The surface this antibody Fv covers on its target, a carboxymuconolactone decarboxylase-like domain-containing protein from Pseudomonadota, is mostly helical. A stretch near the N-terminus presents lysines, histidines, tyrosines and a glutamate, and a separate helix adds a phenylalanine, a methionine and another lysine.

Target sequence: MTTLNIHPKKHLPESIHYLYQVHQNILDLDLIARSLYHLVLLRASQINGCAFCVKMHIAEALADGEVQSRLDRLVVWRHCNDYTDQEKAAFAWVEALTTLHALTDYEPLRITLLKYFSEPQISALTLLIGMINLWNRIAISQH

Starting binder: VH: QVQLVQSGAEVKKPGASVKVSCKAFGYNLIYYEVHWVRQAPGQGLEWVGWINVYNGRTNYAQKFQGRVTMTRDTSISTAYMELSRLRSDDTAVYYCARDHTTGENLVIWGQGTMVTVSS VL: DIQMTQSPSSVSASVGDRVTIACRASESIGNSLNWYQQRPGKAPQLLIYAARFLYSGVPSRFSGSGSGTDFTLTINSLQPEDFATYYCQQYLNDESTFGGGTKLEIK

Predicted structure:
Amino acid sequence: MTTLNIHPKKHLPESIHYLYQVHQNILDLDLIARSLYHLVLLRASQINGCAFCVKMHIAEALADGEVQSRLDRLVVWRHCNDYTDQEKAAFAWVEALTTLHALTDYEPLRITLLKYFSEPQISALTLLIGMINLWNRIAISQH
Amino acid sequence: QVQLVQSGAEVKKPGASVKVSCKAFGYNLIYYEVHWVRQAPGQGLEWVGWINVYNGRTNYAQKFQGRVTMTRDTSISTAYMELSRLRSDDTAVYYCARDHTTGENLVIWGQGTMVTVSS
Amino acid sequence: DIQMTQSPSSVSASVGDRVTIACRASESIGNSLNWYQQRPGKAPQLLIYAARFLYSGVPSRFSGSGSGTDFTLTINSLQPEDFATYYCQQYLNDESTFGGGTKLEIK
Repeated sequence: MTTLNIHPKKHLPESIHYLYQVHQNILDLDLIARSLYHLVLLRASQINGCAFCVKMHIAEALADGEVQSRLDRLVVWRHCNDYTDQEKAAFAWVEALTTLHALTDYEPLRITLLKYFSEPQISALTLLIGMINLWNRIAISQH
Repeated sequence: QVQLVQSGAEVKKPGASVKVSCKAFGYNLIYYEVHWVRQAPGQGLEWVGWINVYNGRTNYAQKFQGRVTMTRDTSISTAYMELSRLRSDDTAVYYCARDHTTGENLVIWGQGTMVTVSS
Repeated sequence: DIQMTQSPSSVSASVGDRVTIACRASESIGNSLNWYQQRPGKAPQLLIYAARFLYSGVPSRFSGSGSGTDFTLTINSLQPEDFATYYCQQYLNDESTFGGGTKLEIK
């Protein structure tokens, strides 16, 4: 179906520029390992059902040396030995902050994260999850 | 990094058609719009149109409506521009360029393809 | 069609000069404007996007300003490598148009 697509980046380029600057600022702090970054973005994109985003993040992860089998099994990460406990703590955080439930208790998740990450790193991870959820919605809105 | 490599120079007679290819290399992913821009010798840049490589949607400048067709083949990361019913004033370098996700437009450019239309 | 009028069509200047190039849209385009530099025999290169933001690696002597219909590219302290042709481009809607270009020649 050919319909009018509304492109925030074409109509609000300054706003989009600031969003990318925030995203880049988080990365420039160098608080989250590059491999984990790709998996976090991919996992959120899988949950949100952004086909475009999933394809992009798989390609970017592979380009940075990630192995295909770890990407293939990310959707079932709980049942795999392919990931470290640190990575699994991050994946649980991604899921909790992407599929919001009113009754979720976030404190046990933060306690687990503190075993592997500093408070600045958890803050960066949290902002990154917010950013990818925003990007997923923008991308989906344009499809 | 992403590169766009275009097909080689073409010499055509008036009334013929030309099809220029633009192949993407690198990590790259055909996620966005590929634009086609031409430049007649000694002249400025003229936008021809774009194709969204992900979904195949196109938009053409009014001047080229009915004469230009843009397509893509995602399996080989390639976009195409075909211009029909060529005339001498279609002689130009034809560039492909890819947009950027930040609102920056036409960041990655192909090397250009010279199309010469002469009898 | 949104028409882009660029002025001057050419300018001669000396190294160290401040040069200003104007671009006017036939209707408001907000901030949806890019500036490109094209050196002879080369493809264009992006300088400024969203009217005022420098693309990565572009020297700080370049700046862009304006919104709506009137836009300006400024080069502070012109360098020999700045000899080129400059184009504005609007991309507000699904269609895009370029200005006619400004050729910058070194005296």

HC and LC mark the binder's heavy and light chains, and numbering is sequential along each chain. Each design is made from the baseline, the best design so far, and compared with it. All structures and binding effects here are computed, and only experiments could confirm them.

The swap LC L92D ranks worse than the starting baseline. In CDR-L3, the leucine only grazes target K10 and H11. An aspartate might seem a natural partner for that lysine, but the design cannot be placed reliably on the target, so the cause stays open.

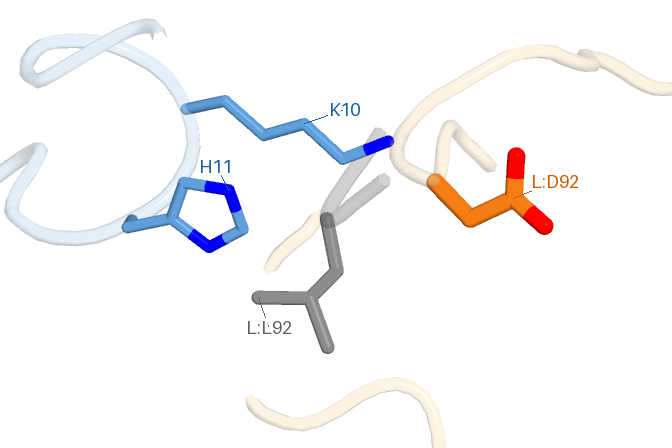
LC L92D beside target K10 and H11, with the old side chain gray, the new one orange and target residues blue. Throughout, dashed lines are the polar contacts of just the one model drawn; the text counts only contacts that most of the models share.

LC D94F, in the same loop, is disfavored by the calculation. The aspartate makes marginal contact with target H7 and K10, and a bulky, uncharged ring in its place leaves the binding geometry uncertain. Sparse contacts do not guarantee that a position is free to change.

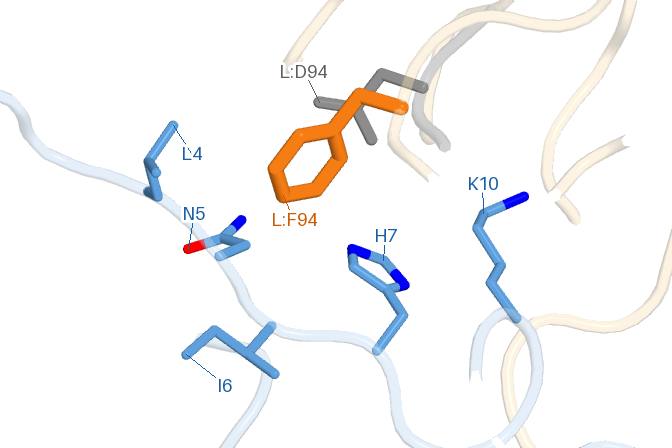
LC D94F near target N5, H7 and K10.

With LC S32T, predicted affinity is lower. This CDR-L1 serine hydrogen-bonds to the backbone of target K10. Threonine keeps the hydroxyl but adds a methyl group that may crowd the approach, although there is no dependable model to check.

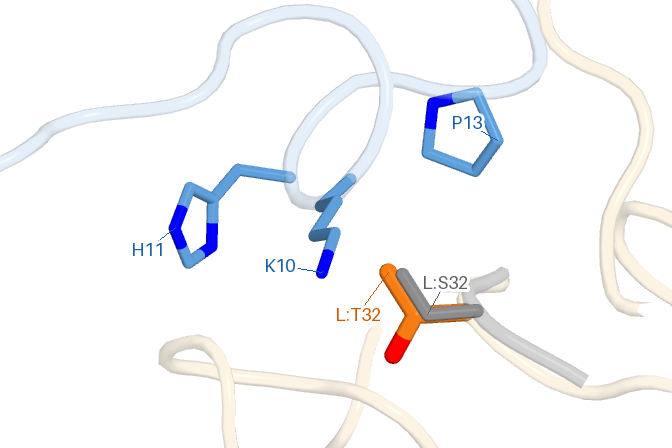
LC S32T with target K10, H11 and P13.

Pairing HC T102E with LC F53I gives a design that ranks worse. In the baseline, the CDR-H3 threonine rests against target Y20, while the CDR-L2 phenylalanine lies across target E14, H17 and Y18. The new complex is too uncertain to show which change matters.

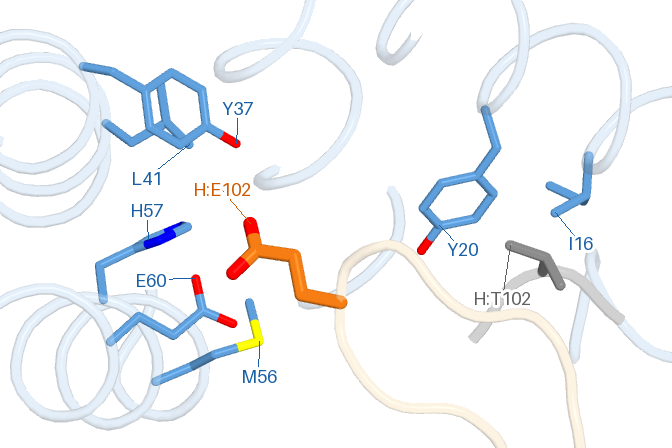
HC T102E laid onto the earlier design's pose, near target I16, Y20, M56 and E60.

The calculation disfavors HC Y27I together with LC F53Y. The first swap replaces a CDR-H1 ring touching target A63, and the second adds a hydroxyl to the ring over target E14, H17 and Y18. No trustworthy arrangement emerges, and the starting design remains the baseline.

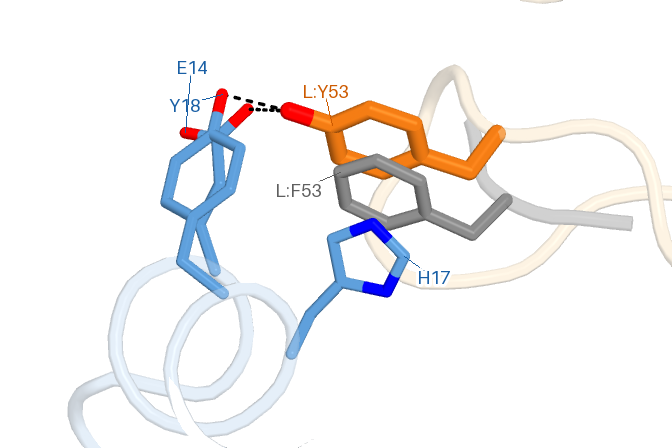
LC F53Y beside target E14, H17 and Y18.

HC Y31F with LC N93S ranks far better and becomes the baseline. In CDR-H1, phenylalanine gives up the tyrosine's hydrogen bonding to the target backbone, but keeps its contacts with target F52, K55 and M56 and adds A59. A plain ring plausibly suits this largely nonpolar patch.

In CDR-L3, the asparagine only brushes target K10 and H11, whereas the serine forms a backbone hydrogen bond with K10. The gain comes despite losing the HC E33 salt bridge to target K10 and the HC R57 contact with target N5. Neither swap can be credited alone.

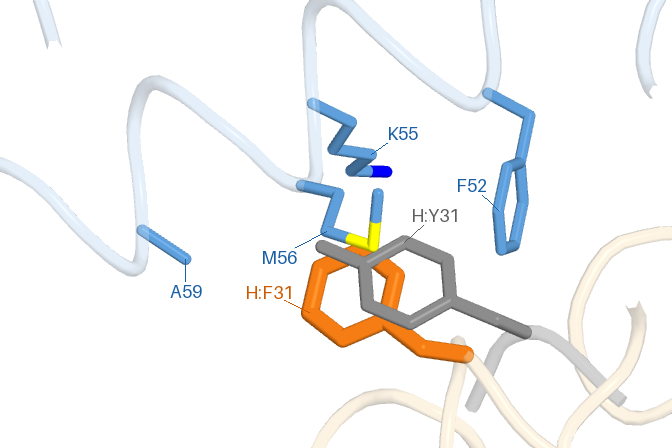
HC Y31F with target F52, K55, M56 and A59.

HC F31V lowers predicted affinity. Valine holds no stable contact with the target, probably because it is too short to span the patch the ring covers. Neighboring HC Y32 picks up target F52, while LC S93 loses its backbone hydrogen bond.

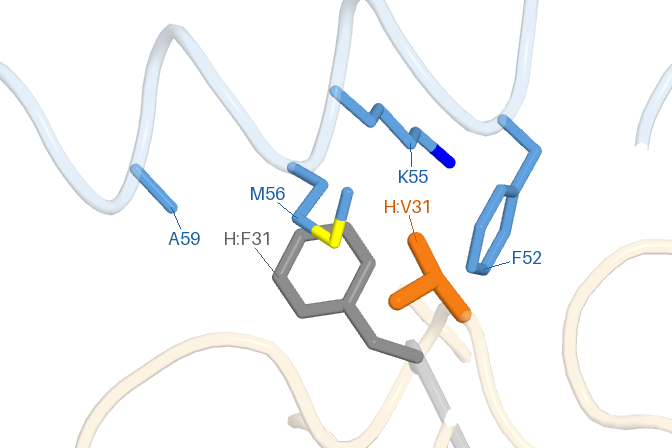
HC F31V with target F52, K55, M56 and A59.

HC I30E is favored by the calculation and is carried forward. Isoleucine at this CDR-H1 position leans on target K55, and glutamate preserves that contact while adding a salt bridge. Lysine has a hydrocarbon stem and a charged tip, and engaging both likely explains the gain.

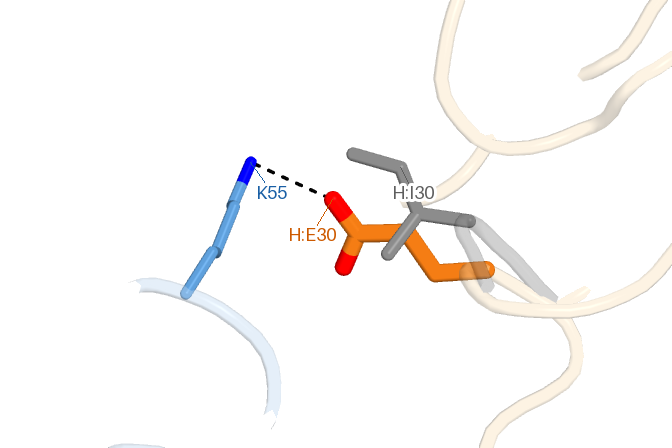
HC I30E beside target K55.

Predicted affinity is far lower with HC Y54L. The CDR-H2 tyrosine touches both target F52 and K55, but leucine reaches only F52, and LC D94 also loses contact with target N5. The broad ring appears to cover this helix better than a branched side chain does.

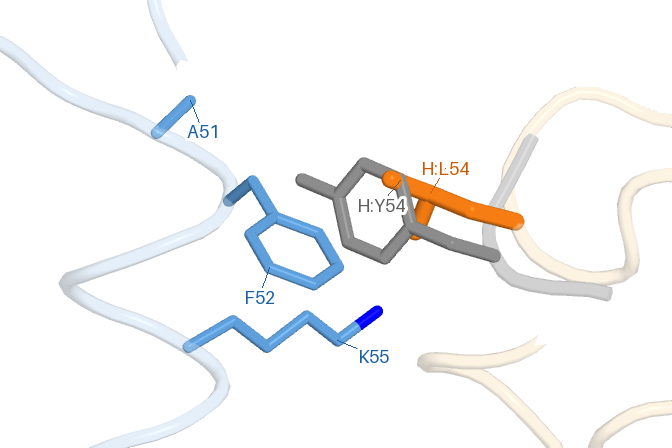
HC Y54L with target A51, F52 and K55.

The design combining HC E104I and LC A50M ranks far worse. In the baseline, the CDR-H3 glutamate hydrogen-bonds to target H17 and touches Y20, and the CDR-L2 alanine sits against target P13. Lost polarity or crowding by methionine could be responsible, but with no reliable structure both remain guesses.

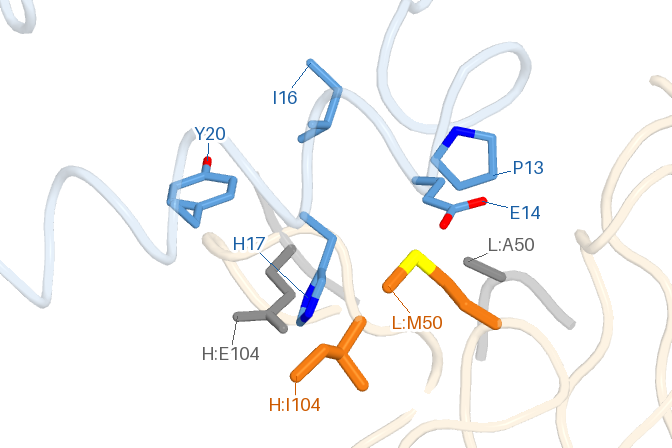
LC A50M and HC E104I with target P13, E14, I16, H17 and Y20.

HC E104D plus LC N31K ranks about the same, so the baseline stands. The shorter aspartate lets go of target H17 and Y20, while the CDR-L1 lysine replaces a hydrogen bond to target E14 with packing and a salt bridge. LC Y91 and LC D94 also lose target P13 and N5, respectively. Gains and losses may cancel.

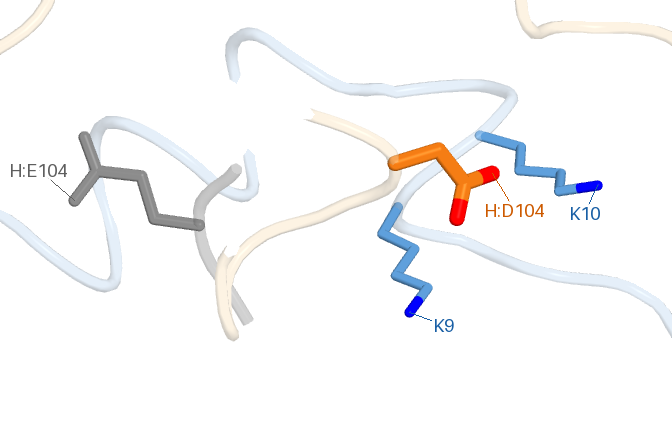
HC E104D near target K9 and K10, with the old binder laid onto the new pose.

Together, HC E30Y and HC T101I are disfavored by the calculation. Tyrosine still lies against target K55 but cannot form the salt bridge. The CDR-H3 isoleucine reaches target Y20, where threonine only skims target H7, K9 and F52. The result fits a preference for an acid facing K55, though the second swap and several shifted contacts blur that reading.

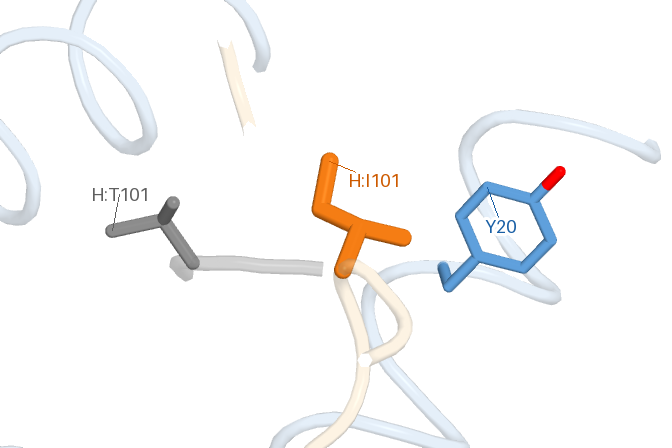
HC T101I near target Y20, with the old binder laid onto the new pose.

For HC F31M with LC S93N, predicted affinity is far lower. Methionine retains only a glancing contact with target F52, suggesting that a flexible hydrophobic chain cannot stand in for the ring. The restored asparagine hydrogen-bonds to target H11 in place of the backbone bond to K10, and may share in the loss.

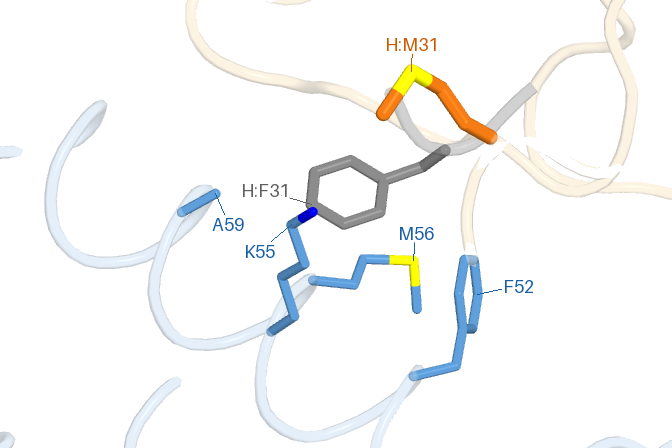
HC F31M with target F52, K55, M56 and A59.

HC T102E alongside LC R52H ranks worse. Glutamate settles against target Y20, replacing a threonine that is only loosely engaged in this baseline. In CDR-L2, histidine forfeits the arginine's salt bridge with target E14 and hydrogen bond to Y18. That is a plausible cost, though the swaps are not separated.

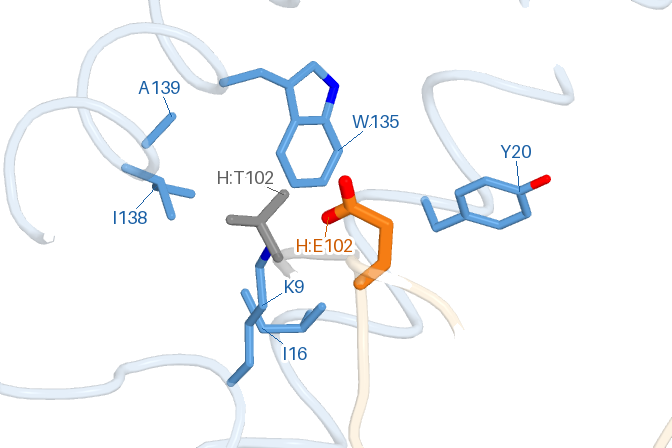
HC T102E among target K9, I16, Y20 and W135.

On its own, LC F53I is disfavored by the calculation. Isoleucine keeps contact with target E14 and H17 but misses Y18. The flat face of phenylalanine seems better able to extend across this part of the helix.

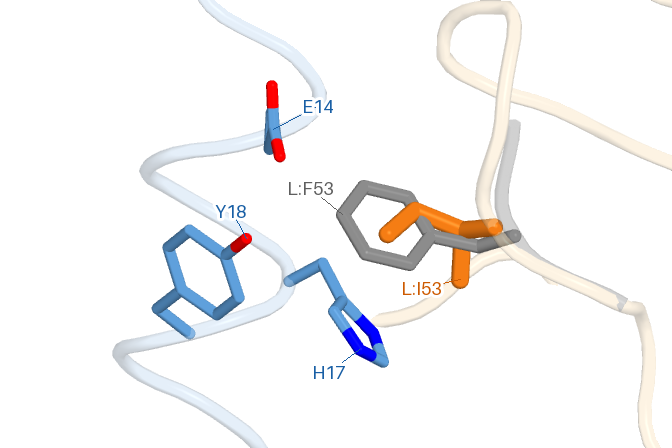
LC F53I beside target E14, H17 and Y18.

With HC T101G and HC G103L, predicted affinity is higher, and both swaps join the baseline. The new glycine makes a backbone hydrogen bond to target K9, a role previously held by HC G103 and HC H100. Leucine nestles against target I16, H17 and Y20, and HC H100 and HC T102 now engage Y20 as HC E104 leaves it. Glycine's flexibility may let CDR-H3 rearrange around the leucine, but the credit belongs to the pair.

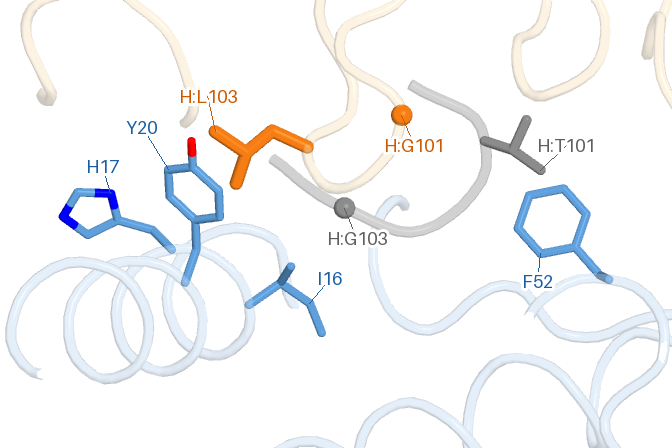
HC G103L and HC T101G with target I16, H17, Y20 and F52.

HC E33Y leaves predicted affinity essentially unchanged and is not kept. The CDR-H1 glutamate by now scarcely reaches target K9, and tyrosine merely grazes target H7, so neither seems to contribute much.

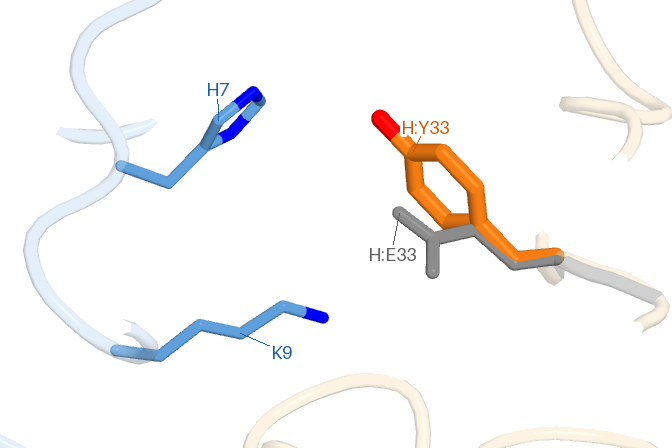
HC E33Y near target H7 and K9.

The best design overall carries HC I30E, Y31F, T101G and G103L with LC N93S. It ranks far better than the start, and its interface is modelled with confidence.

Final binder: VH: QVQLVQSGAEVKKPGASVKVSCKAFGYNLEFYEVHWVRQAPGQGLEWVGWINVYNGRTNYAQKFQGRVTMTRDTSISTAYMELSRLRSDDTAVYYCARDHGTLENLVIWGQGTMVTVSS VL: DIQMTQSPSSVSASVGDRVTIACRASESIGNSLNWYQQRPGKAPQLLIYAARFLYSGVPSRFSGSGSGTDFTLTINSLQPEDFATYYCQQYLSDESTFGGGTKLEIK

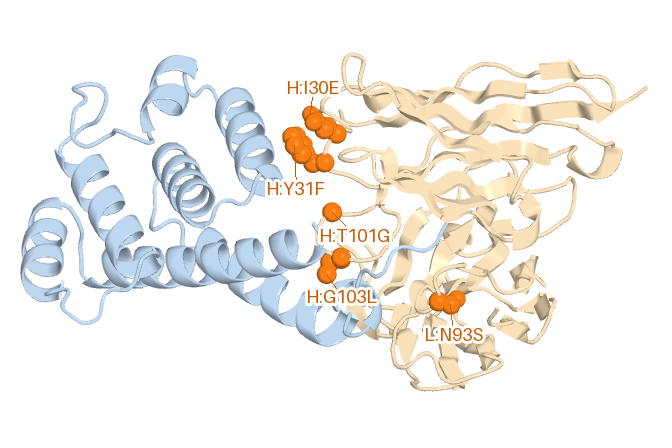
The whole final complex, with the target pale blue, the binder pale orange and side chains that differ from the start as orange spheres.

On the target helix bearing F52, K55 and M56, the predictions favor aromatic rings at HC 31 and HC 54, with an acid at HC 30 to meet the lysine. In CDR-H3, they favor glycine at HC 101 paired with leucine at HC 103 over target I16, H17 and Y20, while HC D99 and HC E104 form salt bridges with target K9.

On the light chain, the preferred design keeps LC F53 across target E14, H17 and Y18, LC R52 paired with target E14, and serines at LC 32 and LC 93 near target K10. The calculations argue against aliphatic replacements for the rings at HC 31, HC 54 and LC 53, and against threonine at LC 32, aspartate at LC 92 or phenylalanine at LC 94. Bulk at LC 50 and a hydrophobic residue at HC 104 also deserve caution, though they are tested only together.